Shaping a nanobody interface against a NUDIX hydrolase

The site on this actinomycete NUDIX hydrolase poses a problem of mixed chemistry. Its strands offer small and aliphatic residues, while glutamates, arginines and exposed backbone lie close by. A binder has to cover the nonpolar surface without leaving polar groups cut off from both water and partners. Here we compare a series of variants of a 119-residue nanobody. All structures and effects are model-based predictions, and none has been tested by experiment.

Target sequence: MAKQPLPGAEYYAGLPHHVVGAGAVLRDSDGRVLLVRPAYRSDTWEIPGGALEHGEYPWQAAVREVKEELGLNLPPGRLLAIDIVPTQDDGRLPLINFLFDGGVLSPAEAAAVRPCDEELSAVAWSTRSEWTARLAPHMARRIDACMHAVETGRTVYLQYGRPLENGHQ

Starting nanobody: EVQLVESGGGLVQAGGSLRLFCAASGFTGTLIGDAWLRQAPGKRREWVALIYEGGRKTYAKSVKDRFTISRDNAKNTVSLQMNSLKPEDTAIYFCAKEVLVLLWLYLSWGQGTQVTVSS

Structure prediction before any mutation:
Amino acid sequence: MAKQPLPGAEYYAGLPHHVVGAGAVLRDSDGRVLLVRPAYRSDTWEIPGGALEHGEYPWQAAVREVKEELGLNLPPGRLLAIDIVPTQDDGRLPLINFLFDGGVLSPAEAAAVRPCDEELSAVAWSTRSEWTARLAPHMARRIDACMHAVETGRTVYLQYGRPLENGHQ
Amino acid sequence: EVQLVESGGGLVQAGGSLRLFCAASGFTGTLIGDAWLRQAPGKRREWVALIYEGGRKTYAKSVKDRFTISRDNAKNTVSLQMNSLKPEDTAIYFCAKEVLVLLWLYLSWGQGTQVTVSS
């Protein structure tokens, strides 16, 4: 008989929602990771990335954001991690971040990296001790996990920067 | 930095109507959604209405069919039309904006506007 009608807007609005972001872990030849600082913030660093647009897959978003922010064309890269960021006490939406391997830049390429738009105020090639000091703890754990994933060749699932219990090898 | 300013609050008799406005400036990043919240004396802040970037709207059960949230992208404003007001709607009303910058969400809200509904 008649198919069940498609769900209305109220049905979809009632489902659990997550914001989805995608970013890339760019490295230099010394194993440093590229961090960027958003404009109008002096206390926050992050890897390059941003929100998915409608109809985008996460890899497409990572490629677009790195091109827009840094003028770089990402080589083919694999998924290093997915990190679920829970809601916070203020009730903001939870966030799913896809983190891709952005590859290793040559010394000349690394030296030339600079912000390409007004959304960024700075870039920095960071050692592990530097990103641990620069990033919020869950973000630092996320980068540590991504670098481990680079070494092992395995994609990791993270909850607030932490791998699942007994998932470590 | 995002700055939000609410306006349109005031004293109104039960059964009346009021329209709140929220002007936003200084935001960067990807808009996730706009909301109205309220806080009555001695109570927790509660969500009243939400409009997502794509235009979907949701309402608290207590205000559904009486309140309408709207967004004017050209003026960068969000409004809350409040009809059939009841004394229990008395509260400070806040607008809020959620944006994604890089890989982190930021939620901002203004200082609020008082709505008082007399019986």

Numbering is sequential along each chain and follows no antibody scheme. Each mutant is made from, and compared with, the best design so far, called the parent.

1. Let's talk about L103→I/W104→K. The pair is predicted to hurt binding. In the parent's CDR3, L103 lies against target G21, A22, E46, I47, G49 and N97, with a backbone hydrogen bond to N97. Its neighbor W104 covers target V85, Q88, H138 and M139. The mutant cannot be placed reliably, so its contacts are unknown. Isoleucine branches closer to the backbone and lysine replaces a ring with a charge, and either could be responsible. The starting design remains the parent.

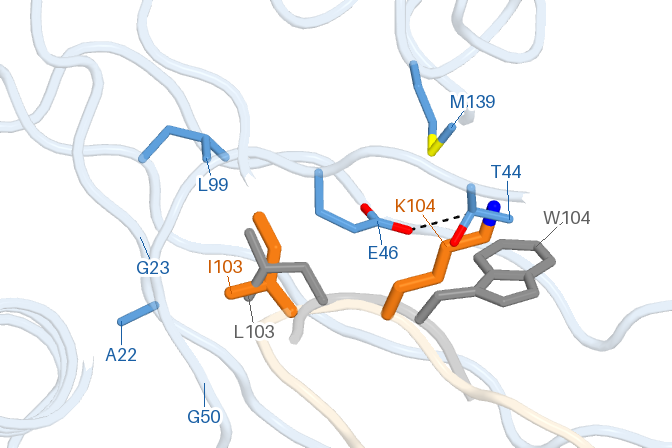
L103→I/W104→K near target A22, G23, E46 and M139, with old side chains gray, new ones orange and target residues blue. The close-ups each come from a single predicted structure, whose polar contacts are dashed; a bond that most other predictions lack is treated as absent in the text.

2. Predicted affinity following L105→E turns out much lower. L105, in CDR3, sits among target V19, L93 and L95, and its backbone hydrogen-bonds to target R92. No dependable complex emerges with glutamate. A carboxylate in this hydrophobic patch would probably shed water and receive little in return. The edit is dropped.

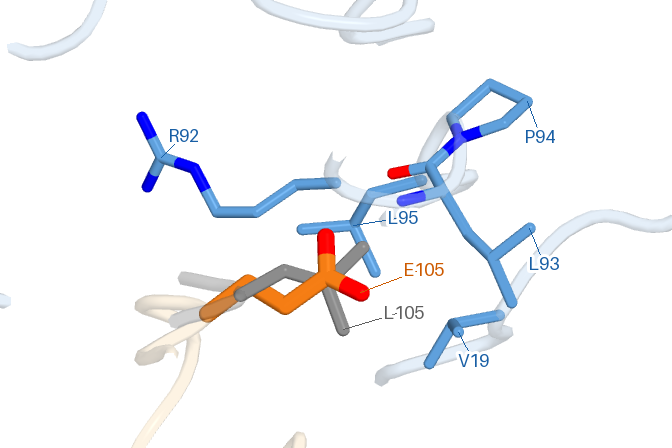
L105→E with target V19, R92, L93 and L95.

3. Model output for L100→M: improved binding to the target. The CDR3 leucine touches target V19, G50, A51 and L95. Methionine keeps only A51 and L95, while binder L103 picks up target G50. An unbranched, flexible side chain may let the loop settle more comfortably, even though it touches less of the target itself. M100 is carried forward.

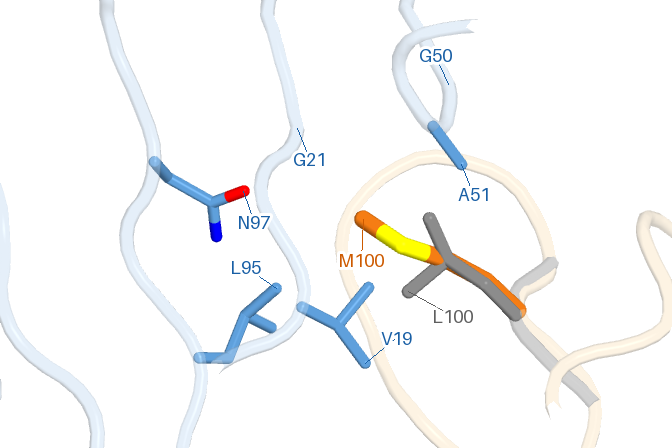
L100→M with target V19, G50, A51 and L95.

4. For L102→N, the computed effect is unfavorable for binding. L102, in CDR3, rests against target V36, P38, E46 and L120. Asparagine keeps E46 and forms hydrogen bonds to target E69 and the G49 backbone. Elsewhere, binder V2 reaches target Y40 and binder Y106 bonds to target E46, but binder L103 loses target G50. The new polar bonds apparently do not repay the lost hydrophobic packing, and leucine stays.

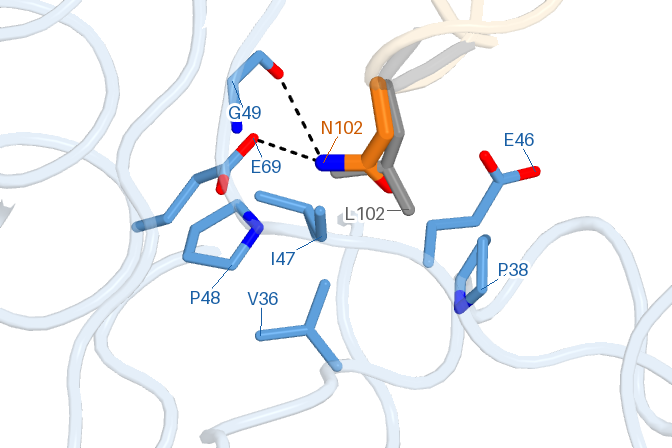
L102→N with target V36, P38, E46, G49 and E69.

5. The L107→H substitution reduces predicted affinity. This CDR3 leucine leans on target loop residues D90 and R92, whereas histidine bonds to the D90 backbone and touches G91 and R92. Binder G29, V101 and W104 gain contacts with target E119, Y40 and R92, respectively, and binder E53 loses its hydrogen bond to target H54. These contacts do not readily explain the decline. The parent is kept.

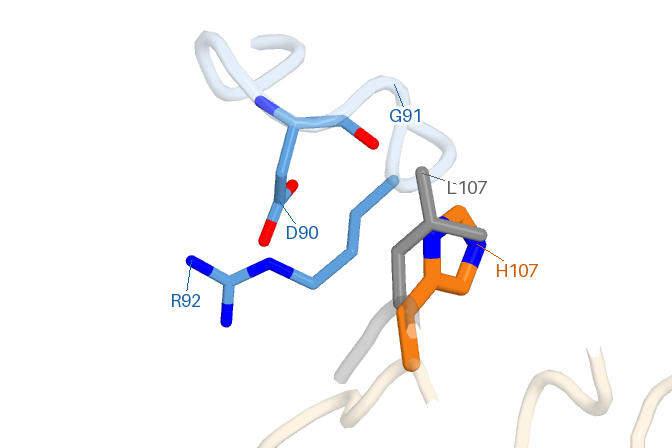
L107→H with target D90, G91 and R92.

6. Our model suggests that L103→K/Y106→Q severely hinders recognition of the target. In the parent's CDR3, L103 nestles against target G21, A22, I47 and their neighbors, and Y106 lies against target R41. The mutant has no trustworthy binding geometry. Burying a lysine charge is a plausible cost, even with target E46 nearby, but the missing aromatic ring may also matter. Neither edit is retained.

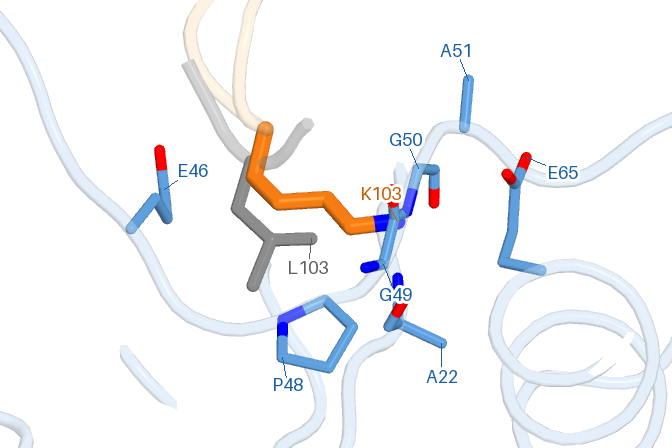
L103→K, laid onto the earlier design's pose, with target A22, E46, G49, G50 and E65.

7. Let's talk about E53→T. It leaves predicted binding about the same. E53, in CDR2, hydrogen-bonds to target H54, while threonine makes no lasting contact. That bond seems to be worth little, perhaps because water can serve both partners nearly as well. The parent keeps E53.

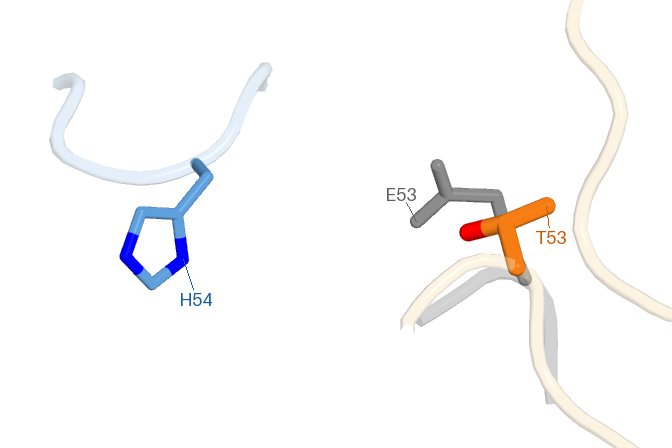
E53→T with target H54.

8. Computed affinity following M100→Y turns out far lower. Methionine fits against target A51 and L95, but with tyrosine the binder's placement becomes uncertain. Since leucine and methionine are both accommodated at this CDR3 position, the rigid ring and its hydroxyl probably demand more room than the target's strands allow. M100 stays.

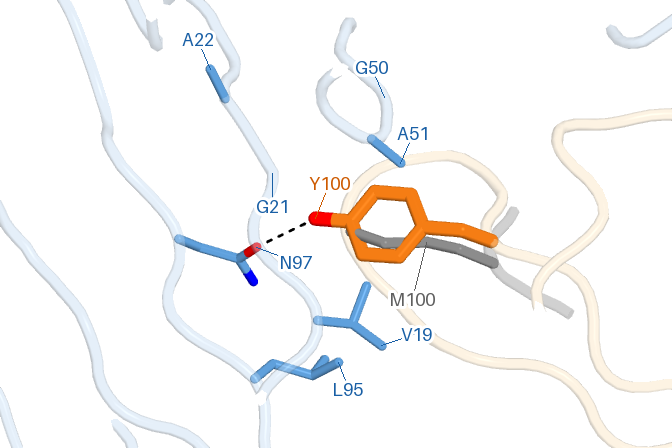
M100→Y with target V19, A51, L95 and N97.

9. Model output for L107→G: greatly impaired binding. The edit removes the CDR3 side chain that meets target D90 and R92, and the resulting complex is too uncertain to interpret. Glycine also gives the backbone more freedom, so the loop may lose both a contact surface and some of its shape. The edit is set aside.

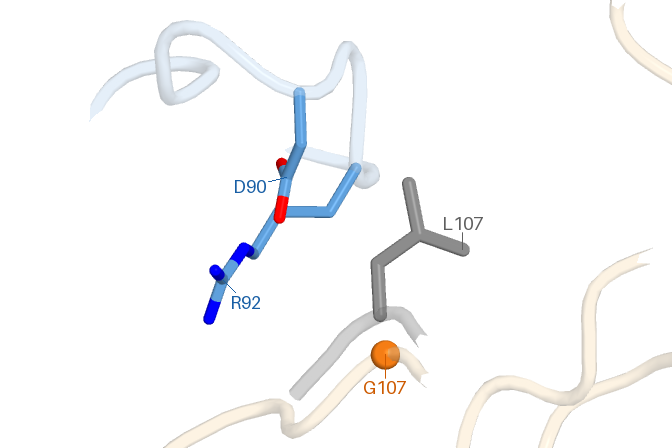
L107→G with target D90 and R92.

10. For I32→W, the predicted effect is strongly unfavorable for binding. I32, in CDR1, touches target V19, which binder L105 also contacts. The tryptophan mutant finds no well-defined position on the target. A likely reason is that the indole crowds the place where CDR1 and CDR3 converge, so being hydrophobic is not enough. I32 is retained.

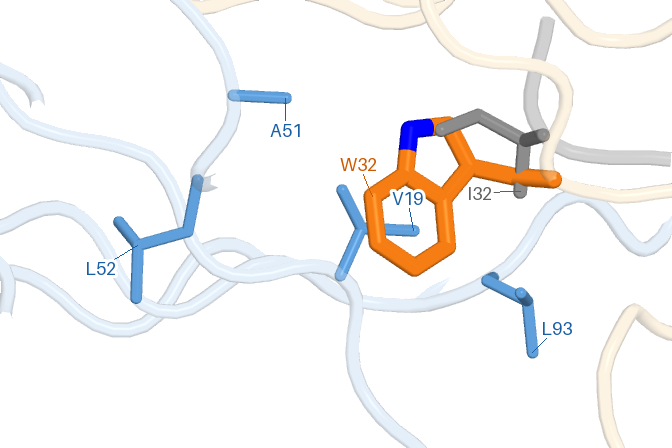
I32→W with target V19, A51, L52 and L93.

11. The L102→S/W104→Y double substitution reduces modelled affinity. In CDR3, serine gives up target V36, P38 and L120, keeps E46, and hydrogen-bonds to E69 and, backbone to backbone, to G50. Tyrosine keeps target M139 but trades V85, Q88 and H138 for E46 and R92, bonding to the latter. Target Y40 exchanges binder T28 for V2 and V101, and binder G29 bonds to target E119. The resemblance to L102→N suggests that losing leucine is costly, although this mutant cannot separate the edits. Both are dropped.

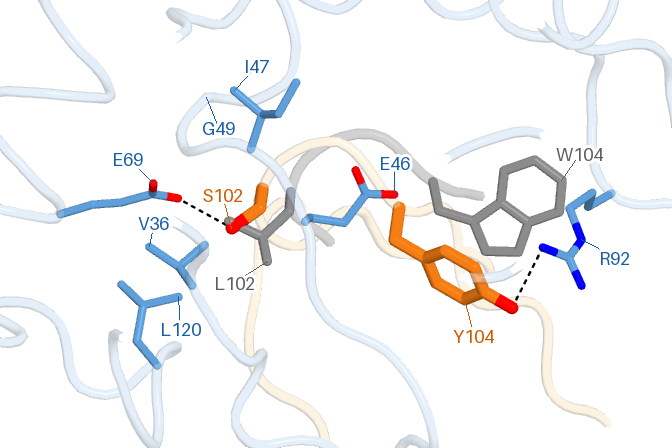
L102→S/W104→Y with target V36, E46, E69, R92 and L120.

12. Our model suggests that L107→N hinders recognition of the target. Leucine spans target D90 and R92. Asparagine touches and hydrogen-bonds to D90 but lets go of R92, and binder T28 loses target Y40. Taken with the histidine and glycine mutants, this implies that the position benefits from aliphatic bulk, perhaps laid along the carbon portions of those charged residues. L107 stays.

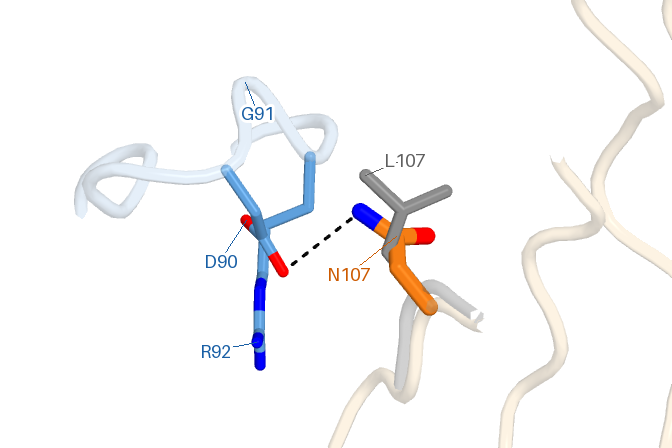
L107→N with target D90, G91 and R92.

13. Let's talk about L102→E. It is predicted to hurt binding badly. The parent's leucine contacts target V36, P38, E46 and L120, and no reliable arrangement is found for the mutant. Glutamate would bring a negative charge into a largely nonpolar spot near target E46 and E69. Repulsion added to the cost of burial could explain why it fares worse than neutral asparagine. The parent is unchanged.

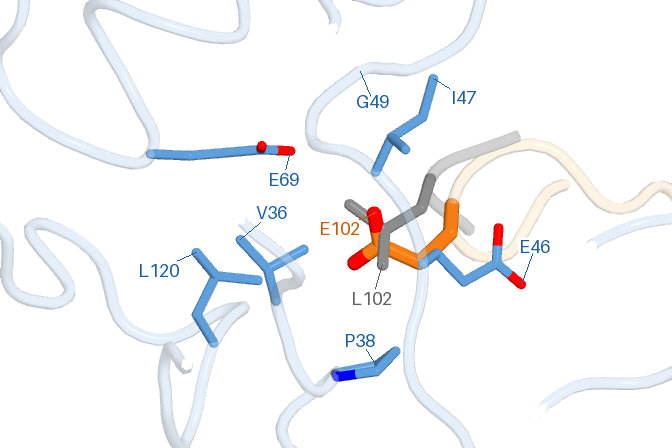
L102→E with target V36, P38, E46, E69 and L120.

14. Predicted affinity following Y52→F/W104→S turns out higher. In CDR2, phenylalanine still rests on target H17 but lacks tyrosine's hydrogen bond to it. In CDR3, serine abandons tryptophan's contacts with target V85, Q88, H138 and M139 and hydrogen-bonds to target E46. A small hydroxyl side chain may satisfy a carboxylate that the loop partly covers, but neither edit is tested alone, so the gain belongs to the pair. Both are carried forward.

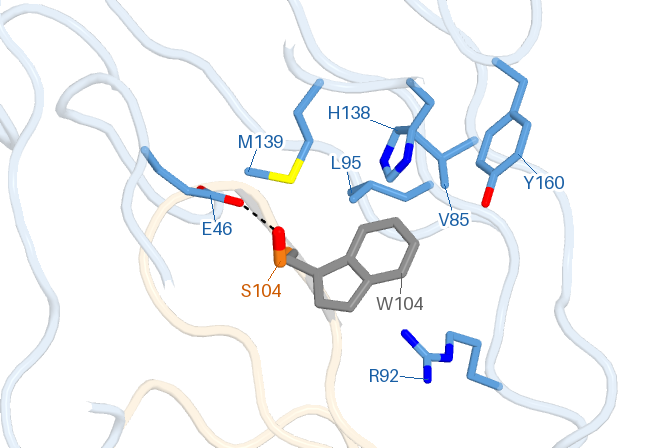
W104→S with target E46, V85, H138 and M139.

15. Model output for M100→T: impaired binding. Methionine reaches target A51 and L95, whereas threonine touches only A51, and binder L103 loses a contact with target G23. The short, polar side chain probably underfills a space that tyrosine seems to overfill. Methionine is kept.

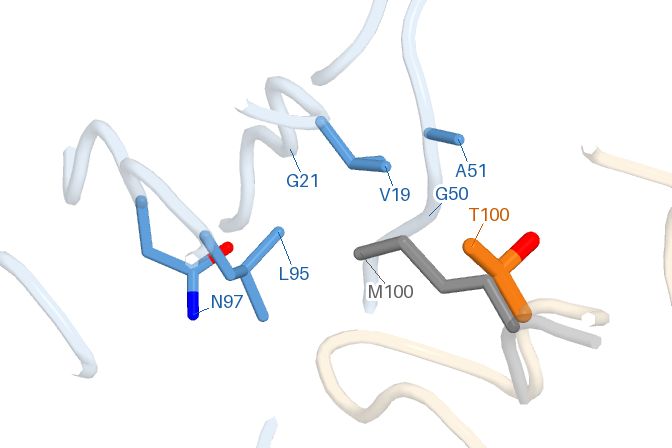
M100→T with target V19, G50, A51 and L95.

16. For G33→R, the computed effect is favorable for binding. This CDR1 glycine has no persistent contact with the target. Arginine lies against target L93 and hydrogen-bonds to the backbone of target G91, while binder F52 loses its contact with target H17. Arginine plausibly suits this loop because its carbon chain can cover a leucine while its tip donates to a carbonyl. R33 is carried forward.

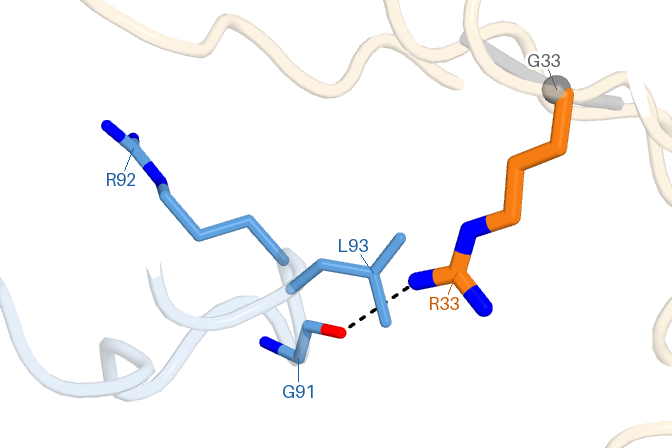
G33→R with target G91, R92 and L93.

The best design of the series carries G33→R/Y52→F/L100→M/W104→S. It is predicted to bind far better than the starting nanobody, and its interface is modelled with confidence.

Final nanobody: EVQLVESGGGLVQAGGSLRLFCAASGFTGTLIRDAWLRQAPGKRREWVALIFEGGRKTYAKSVKDRFTISRDNAKNTVSLQMNSLKPEDTAIYFCAKEVMVLLSLYLSWGQGTQVTVSS

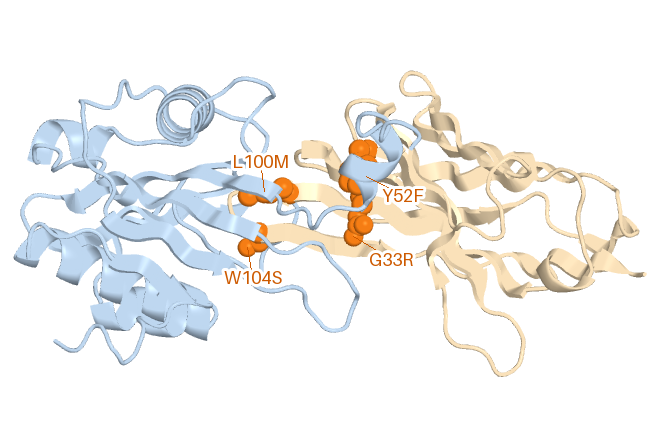
The whole final complex, with the target pale blue, the binder pale orange and the side chains that differ from the start as orange spheres.

What does this target want from a binder? The predictions favor an interface carried by an aliphatic CDR3. Binder L102 covers target V36, P38 and L120, binder L105 meets target V19, L93 and L95, and binder L107 lies along the target's D90 to R92 loop. Binder L103 sits against the strands around target G21 and N97, although it is only ever edited in pairs. At binder position 100, flexible methionine is preferred to leucine, threonine or tyrosine.

Around that core, the predictions favor isoleucine over tryptophan at binder position 32, and an arginine at 33 that reaches the target's backbone. They also favor binder S104, bonded to target E46, in combination with binder F52. The hydrogen bond from binder E53 appears dispensable. They argue against negative charge at binder positions 102 and 105, large rings at 32 and 100, glycine at 107, and exchanging the leucine at 102 or 107 for a polar residue, even one that makes new hydrogen bonds.